The target was an Hpt domain-containing protein from a Chloroflexota bacterium.

Target sequence: MPLDHSALEKYREFMGEDADAFIADLVQTFLTSAPKALEEMKTLLASEKRAEFVRAAHTLKSNSATVGANELRQLCEMMERQGNTVDAAALGTLLAQAVQEYQQAQNDLKALLGK

Starting nanobody, numbered sequentially along the chain: QVQLQESGGGLVQAGGSLRLSCAASERTFSLNSMGWFRQGPGKEREFAAAIRWDDGKTYYADSVKGRFTISRDNDKNTVYLQMNSLKPDDTAVYYCAARGKEYGIFPPESESYDYWGQGTQVTVSS

A model of the two together, with the target as the first chain:
């Protein structure tokens, strides 16, 4: 599913003439931080640090919502909700799906910055 | 756990100035950003200003731009909000908010902030 552009467009109402710079900063920061967050979640899952995994999923959910990456947001919500209750294999499958959805969001966000 | 302590609120005449302060409780806590939100009577809480800790980049809501200045003291994990040219419409409870280093960005939405102060009342009389 493509980006939800309305998430970023509402910042134009808050930010006025600074909106383009603000949106670019949000997007560039997300592109830098999200892959690091996904790699950290892999490590946390492998070491069974479930509370920390859930916190990381919550953070990435929030950051994904901010840039309009709704499929990634939904996967992070599932991992947040299930992170303390499902087995490591099931959580690993959700995380692999989240990595794939991040790649799609990355492509869309880079295109948005290049347009 | 970060505890946020606001100070500097009060009653001021229109056209006046106030300076709000917000200190985080521990110097070892790494912050990504801190900011100020406000909620006027009968209104929803709204973004006012934020500062990113790493590079000091600031962002302002259009409604306060040019009148409010956010600044920081890195040594004290403290942010300030200098409010000049105050108007009755600036009357609100002002909340300090913070976001930890692990988040990476500082969005203007209140739900994205994990740490909140108790709020300080600013009242601007006409």
């Amino acid at each position: 599913m493509p980006l939800d552009h309305s998430a970023l467009e509402k910042y134009r109402e808050f930010m006025g003439e600074d909106a383009d710079a603000f949106i670019a900063d949000l997007v560039q920061t997300f592109l830098t931080s999200a892959p690091k967050a996904l790699e950290e979640m892999k490590t946390l899952l492998a070491s069974e640090k479930r509370a920390e995994f859930v916190r990381a999923a919550h953070t990435l959910k929030s950051n994904s919502a901010t840039v309009g990456a709704n499929e990634l947001r939904q996967l992070c919500e599932m991992m947040e909700r299930q992170g303390n209750t499902v087995d490591a294999a099931a959580l690993g499958t959700l995380l692999a799906q989240a990595v794939q959805e991040y790649q799609q969001a990355q492509n869309d966000l880079k295109a948005l910055l290049g347009k | 756990q970060v505890q946020l302590q606001e100070s500097g609120g009060g009653l001021v005449q229109a056209g006046g100035s106030l300076r709000l302060s917000c200190a985080a409780s521990e110097r070892t806590f790494s912050l990504n950003s801190m900011g100020w939100f406000r909620q006027g009577p009968g209104k929803e809480r709204e973004f006012a200003a934020a500062i990113r800790w790493d590079d000091g980049k600031t962002y302002y809501a259009d409604s306060v731009k040019g009148r409010f200045t956010i600044s920081r003291d890195n040594d004290k994990n403290t942010v300030y909000l200098q409010m000049n040219s105050l108007k009755p419409d600036d009357t609100a409870v002002y909340y300090c908010a913070a976001r930890g280093k692990e988040y990476g960005i500082f969005p203007p939405e209140s739900e994205s902030y994990d740490y909140w102060g108790q709020g300080t009342q600013v009242t601007v009389s006409s």

All structures, and all judgments of whether a mutation helped binding, were computed rather than measured.

## Variant 1

With Tyr59 to His in CDR2, the binder was predicted to bind better. Tyrosine had rested against target Met15, Phe22 and Asp25 and hydrogen-bonded to the aspartate. The smaller histidine kept only Met15 and Phe22, and binder Lys65 lost its salt bridge to target Glu17. These losses did not explain the gain. The variant became the reference, the design on which further mutations were made.

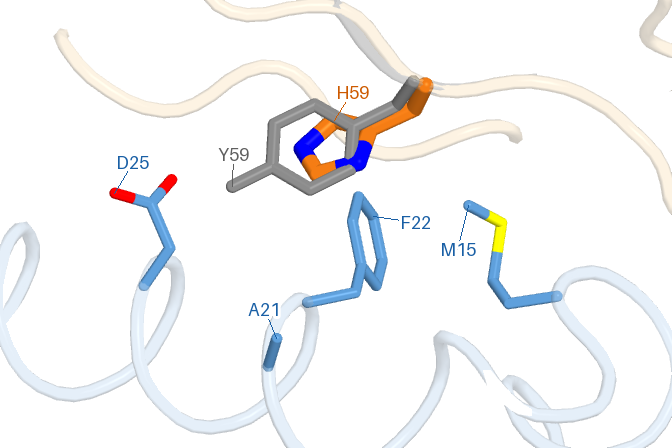
Tyr59 to His, with the old side chain gray, the new one orange, and target residues including Met15, Phe22 and Asp25 blue. Only one of the repeated predictions is pictured each time, with dashes for its possible hydrogen bonds; the discussion ignores those that don't recur across predictions.

## Variant 2

For Ile105 to Val in CDR3, the predicted outcome was a loss of affinity. Valine kept target Thr29 and Asn63 and picked up Leu26 and Phe30, but no longer reached Thr66. The backbone hydrogen bond from binder Tyr103 to target Asn63 also disappeared. Isoleucine's extra carbon may have helped span this patch, and it was retained.

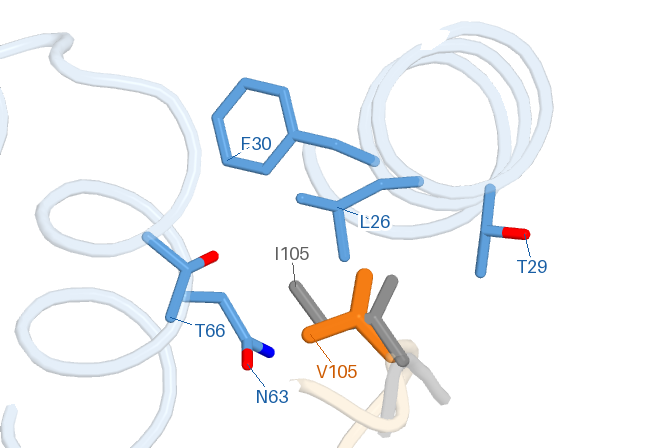
Ile105 to Val among target Leu26, Thr29, Phe30, Asn63 and Thr66.

## Variant 3

In terms of predicted binding, Lys57 to Asp in CDR2 with Glu102 to Tyr in CDR3 was a large step backward. In the reference, Lys57 lay against target Asp25, while Glu102 formed a salt bridge with target Arg55 and touched Thr59. The variant could not be placed reliably and was dropped. Repulsion between the two aspartates and loss of the salt bridge were both plausible causes.

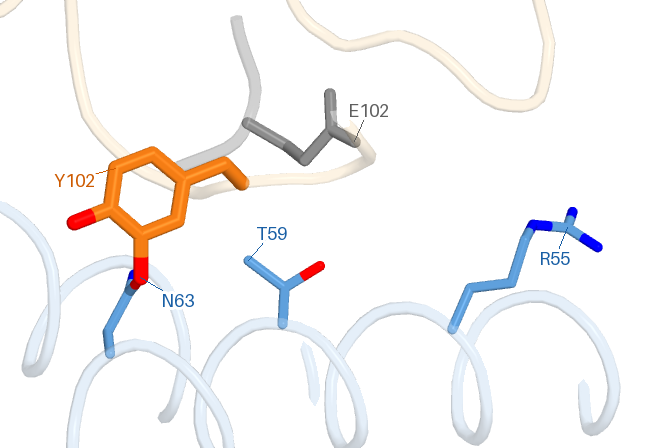
Glu102 to Tyr near target Arg55, Thr59 and Asn63.

## Variant 4

The computed effect on affinity of Arg52 to Lys with His59 to Tyr, both in CDR2, was detrimental. Arg52 had formed a salt bridge with target Asp25, and His59 had touched target Met15 and Phe22. The new arrangement was too uncertain to interpret. Lysine keeps the charge but lacks arginine's reach and paired hydrogen bonds, though undoing Variant 1 could also have contributed. Neither mutation was kept.

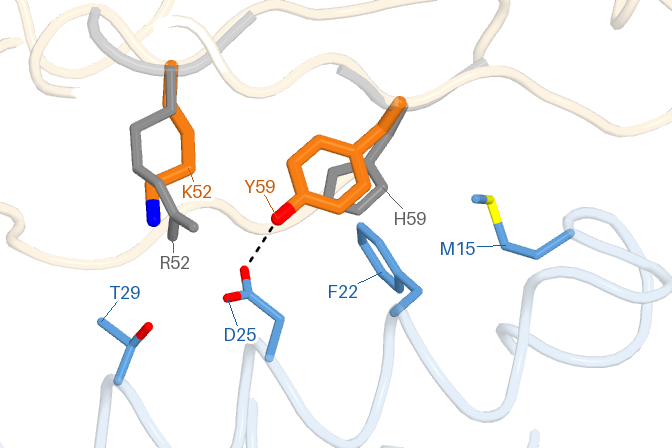
Arg52 to Lys and His59 to Tyr with target Met15, Phe22, Asp25 and Thr29.

## Variant 5

With Tyr103 to Leu in CDR3, the binder was expected to bind worse. Tyrosine had leaned on target Thr59 and made a backbone hydrogen bond to Asn63. No dependable binding mode emerged for leucine. Since leucine offers the same backbone groups, the aromatic side chain may have helped seat the loop. The reference stood.

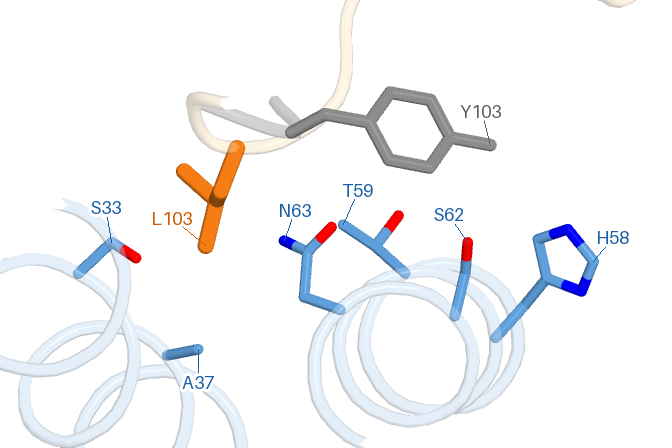
Tyr103 to Leu beside target His58, Thr59, Ser62 and Asn63.

## Variant 6

For Pro107 to Ser in CDR3, the predicted outcome was a gain of affinity. Serine preserved proline's contact with target Thr66 and added a hydrogen bond to it, a likely source of the benefit. Binder Phe47, Asp62 and Lys65, all in the framework, gained contacts with target Phe14, Met15 and Asp18, respectively. Binder His59 left target Met15, and binder Arg99 lost its hydrogen bond to target Ser62. This variant became the reference.

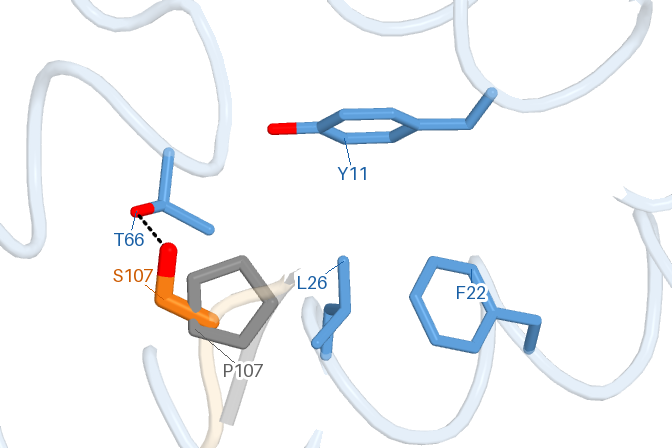
Pro107 to Ser with target Tyr11, Phe22, Leu26 and Thr66.

## Variant 7

In modelled binding, Arg52 to Lys with Gly104 to Glu in CDR3 was a step back from the reference. Lysine did not maintain arginine's salt bridge to target Asp25, and binder Lys57, Asp62 and Lys65 also lost contacts. Glu104 settled against target Ser33, which glycine had only grazed. The missing salt bridge was a reasonable suspect, but the glutamate's share was unknown. Both mutations were discarded.

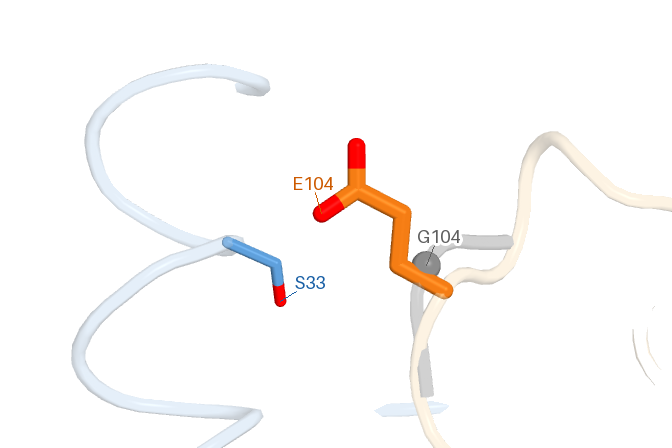
Gly104 to Glu next to target Ser33.

## Variant 8

The predicted effect of Tyr103 to Leu with Ile105 to Arg was strongly detrimental. Tyr103 had hydrogen-bonded to target His58 and Asn63 and rested on Thr59 and Ser62. Ile105 had sat among target Thr29, Phe30, Asn63 and Thr66. The complex could not be modelled with confidence, and the pair was dropped. Leucine alone had already hurt, and a long, charged arginine in a partly nonpolar site probably added to the cost.

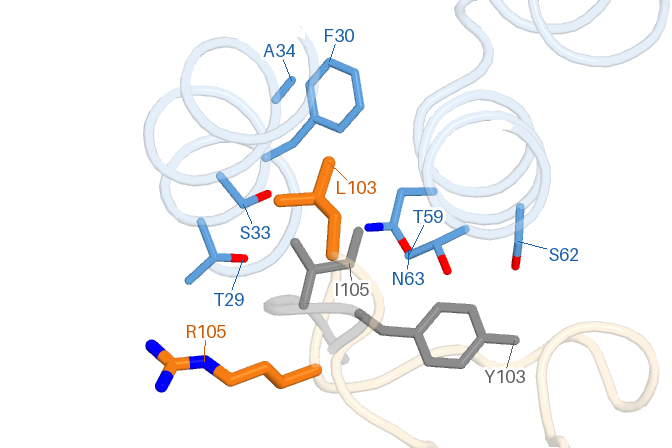
Tyr103 to Leu and Ile105 to Arg, laid onto the earlier design's pose, near target Thr29, Phe30, Thr59 and Asn63.

## Variant 9

With Phe106 to Tyr and Asp114 to Ser, both in CDR3, the binder was predicted to bind far worse. Phe106 had nestled against target Phe22 and Leu26, whereas Asp114 only brushed target His58. No trustworthy placement was found. Burying a hydroxyl against nonpolar residues seemed the likelier problem, although neither mutation was tested alone. The reference was unchanged.

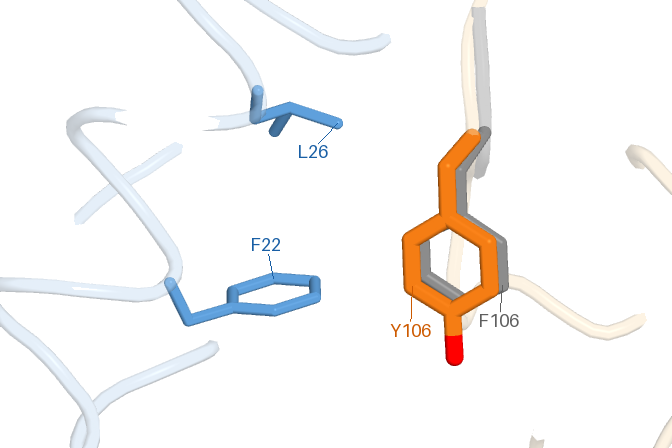
Phe106 to Tyr beside target Phe22 and Leu26.

## Variant 10

For Ile105 to Val, now alongside Ser107, the computed outcome was a loss of affinity. Valine held on to target Thr29, Phe30 and Asn63 but lost Thr66, as in Variant 2. The repeated loss supported the idea that isoleucine's reach mattered, and Ile105 stayed.

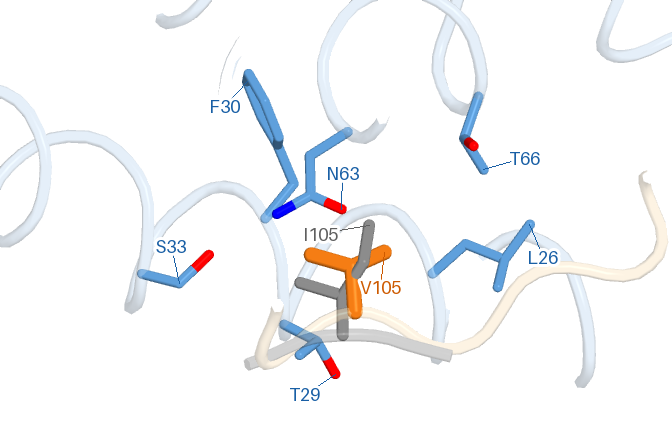
Ile105 to Val with target Thr29, Phe30, Asn63 and Thr66.

## Variant 11

In terms of predicted binding, Gly100 to Pro with Glu109 to Leu, both in CDR3, was neither a gain nor a loss. Position 100 made no lasting target contact in either form. Leu109 gave up glutamate's salt bridge to target Lys10 and hydrogen bond to Tyr11, but lay against Tyr11 and Ala65. Binder Arg99 regained its bond to target Ser62, while binder Lys57 and Lys65 lost contacts. These changes may have cancelled out, and the pair was not carried forward.

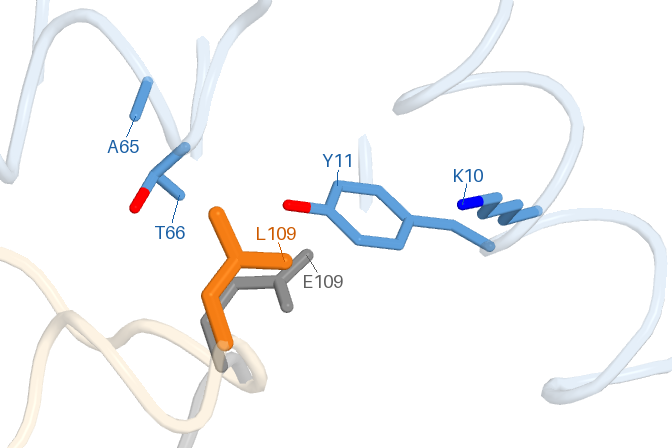
Glu109 to Leu among target Lys10, Tyr11, Ala65 and Thr66.

## Variant 12

The expected effect on affinity of Arg52 to Thr with Arg99 to Ser in CDR3 was detrimental. Arg52 had paired with target Asp25, and Arg99 had hydrogen-bonded to target Asn63. Neither replacement engaged the target consistently, presumably because both were too short. Binder Ile105 and Phe106 also lost target Phe30 and Leu26, respectively. Both arginines were retained.

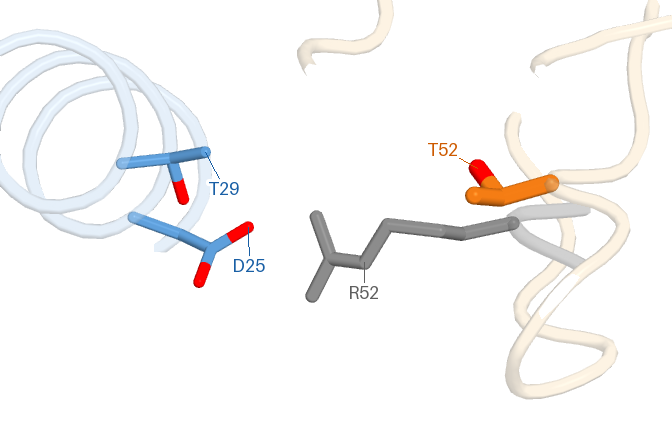
Arg52 to Thr near target Asp25 and Thr29.

## Variant 13

With Tyr103 to Gln and Phe106 to Tyr, the binder was predicted to bind far worse. Glutamine removed the ring that had rested on target Thr59 and Ser62, and tyrosine added a hydroxyl where Phe106 had met target Phe22 and Leu26. The new contacts could not be established, and the variant was dropped. Both variants with Tyr106 had now fared very poorly, which implicated the hydroxyl without isolating it.

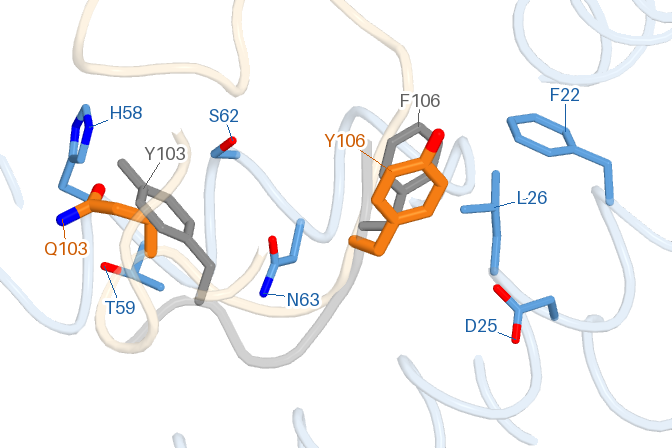
Tyr103 to Gln and Phe106 to Tyr, laid onto the earlier design's pose, with target Phe22, Leu26, Thr59 and Ser62.

## Variant 14

For Pro108 to Leu in CDR3, the predicted outcome was a large loss of affinity. Proline had fitted against the aromatic rings of target Tyr11, Phe14 and Phe22. Leucine exchanged Phe14 for Met15, and binder Lys57, Asp62 and Lys65 lost contacts with target Asp25, Met15 and Asp18, respectively. Proline's compact, rigid ring probably mattered more than hydrophobicity alone, and it was kept.

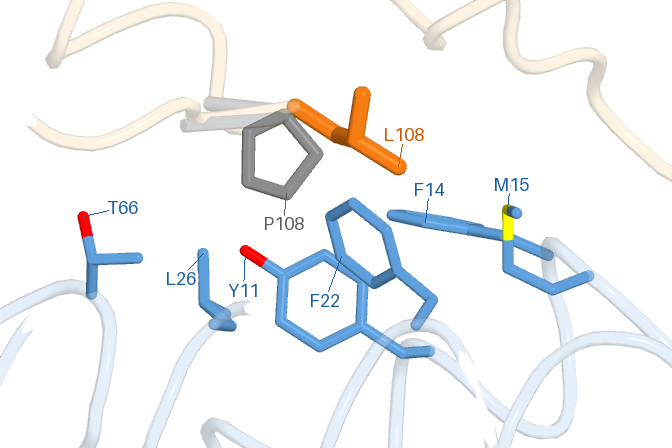
Pro108 to Leu among target Tyr11, Phe14, Met15 and Phe22.

## Variant 15

In modelled binding, His59 to Tyr with Gly104 to Ala was an improvement over the reference. Tyr59 touched target Phe22 and hydrogen-bonded to Asp25, as histidine by then also did. The faint contacts at position 104 shifted from target Thr29 and Ser33 to Thr59 and Asn63. Binder Tyr103 lost its bond to target His58 but gained a backbone hydrogen bond to Ser33 and contact with Lys36, and binder Arg99 regained target Ser62.

Because histidine had been favored in Variant 1, alanine may have helped by reshaping CDR3, though it was not tested alone. Both mutations entered the reference.

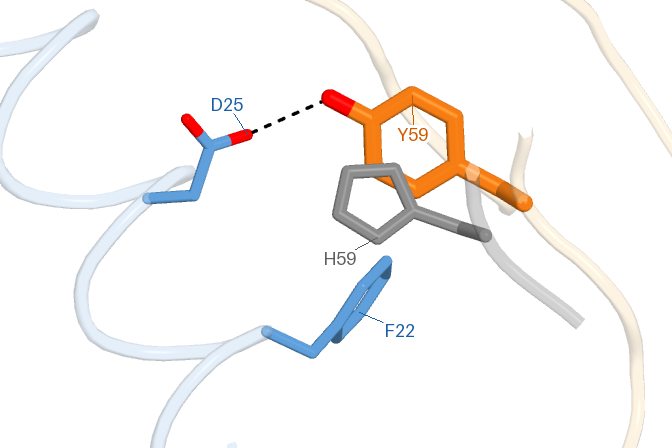
His59 to Tyr beside target Phe22 and Asp25.

## Variant 16

The predicted effect on affinity of Glu102 to Leu with Glu109 to Ile was beneficial. Glu102 had only skimmed target Arg55 and Thr59, and leucine just grazed Thr59. Ile109 traded glutamate's polar bonds with target Lys10 and Tyr11 for packing against Tyr11 and Thr66. That nonpolar fit may have helped, but Leu109 had brought no gain in Variant 11, so side-chain shape or Leu102 could have made the difference. Both mutations were carried forward.

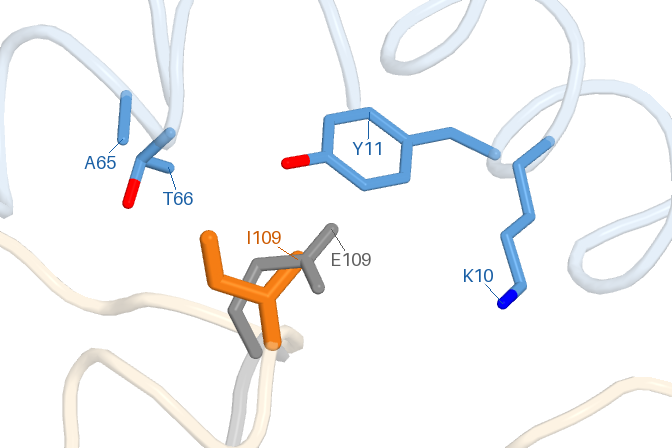
Glu109 to Ile with target Lys10, Tyr11, Ala65 and Thr66.

## Final design

Variant 16 was the best overall, with a confidently modelled interface and far better predicted binding than the start. Its net mutations, all in CDR3, were Glu102 to Leu, Gly104 to Ala, Pro107 to Ser and Glu109 to Ile.

Final sequence: QVQLQESGGGLVQAGGSLRLSCAASERTFSLNSMGWFRQGPGKEREFAAAIRWDDGKTYYADSVKGRFTISRDNDKNTVYLQMNSLKPDDTAVYYCAARGKLYAIFSPISESYDYWGQGTQVTVSS

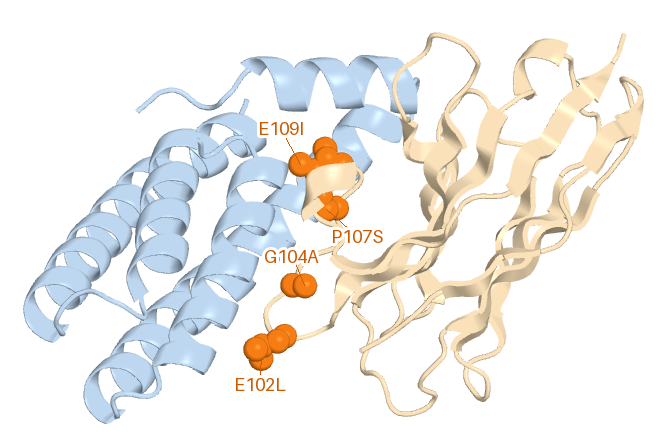
The whole final complex, with the target pale blue, the binder pale orange and side chains that differ from the start as orange spheres.

## What the predictions favored

The predictions favored a closely fitted, largely nonpolar CDR3 against the target's helices: Ile105 reaching from target Phe30 to Thr66, Phe106 on target Phe22, and Pro108 among target Tyr11, Phe14 and Phe22. A small hydrogen-bonding serine at 107 suited target Thr66, and an aromatic tyrosine at 103 suited the surface around target Thr59. Leu102, Ala104 and Ile109 were supported only as members of pairs.

Around this core, the favored design set Arg52, Lys57 and Tyr59 against target Asp25, although histidine also served at 59. Arg99 hydrogen-bonded to target Ser62 and Asn63, and framework Phe47, Asp62 and Lys65 engaged the target from Phe14 to Asp18.

The predictions argued against shortening Ile105 or putting leucine at 103 or 108. With less certainty, because the mutations came in pairs, they also disfavored replacing Arg52 or Arg99, an acid at 57 or 104, arginine at 105 and a hydroxyl on Phe106.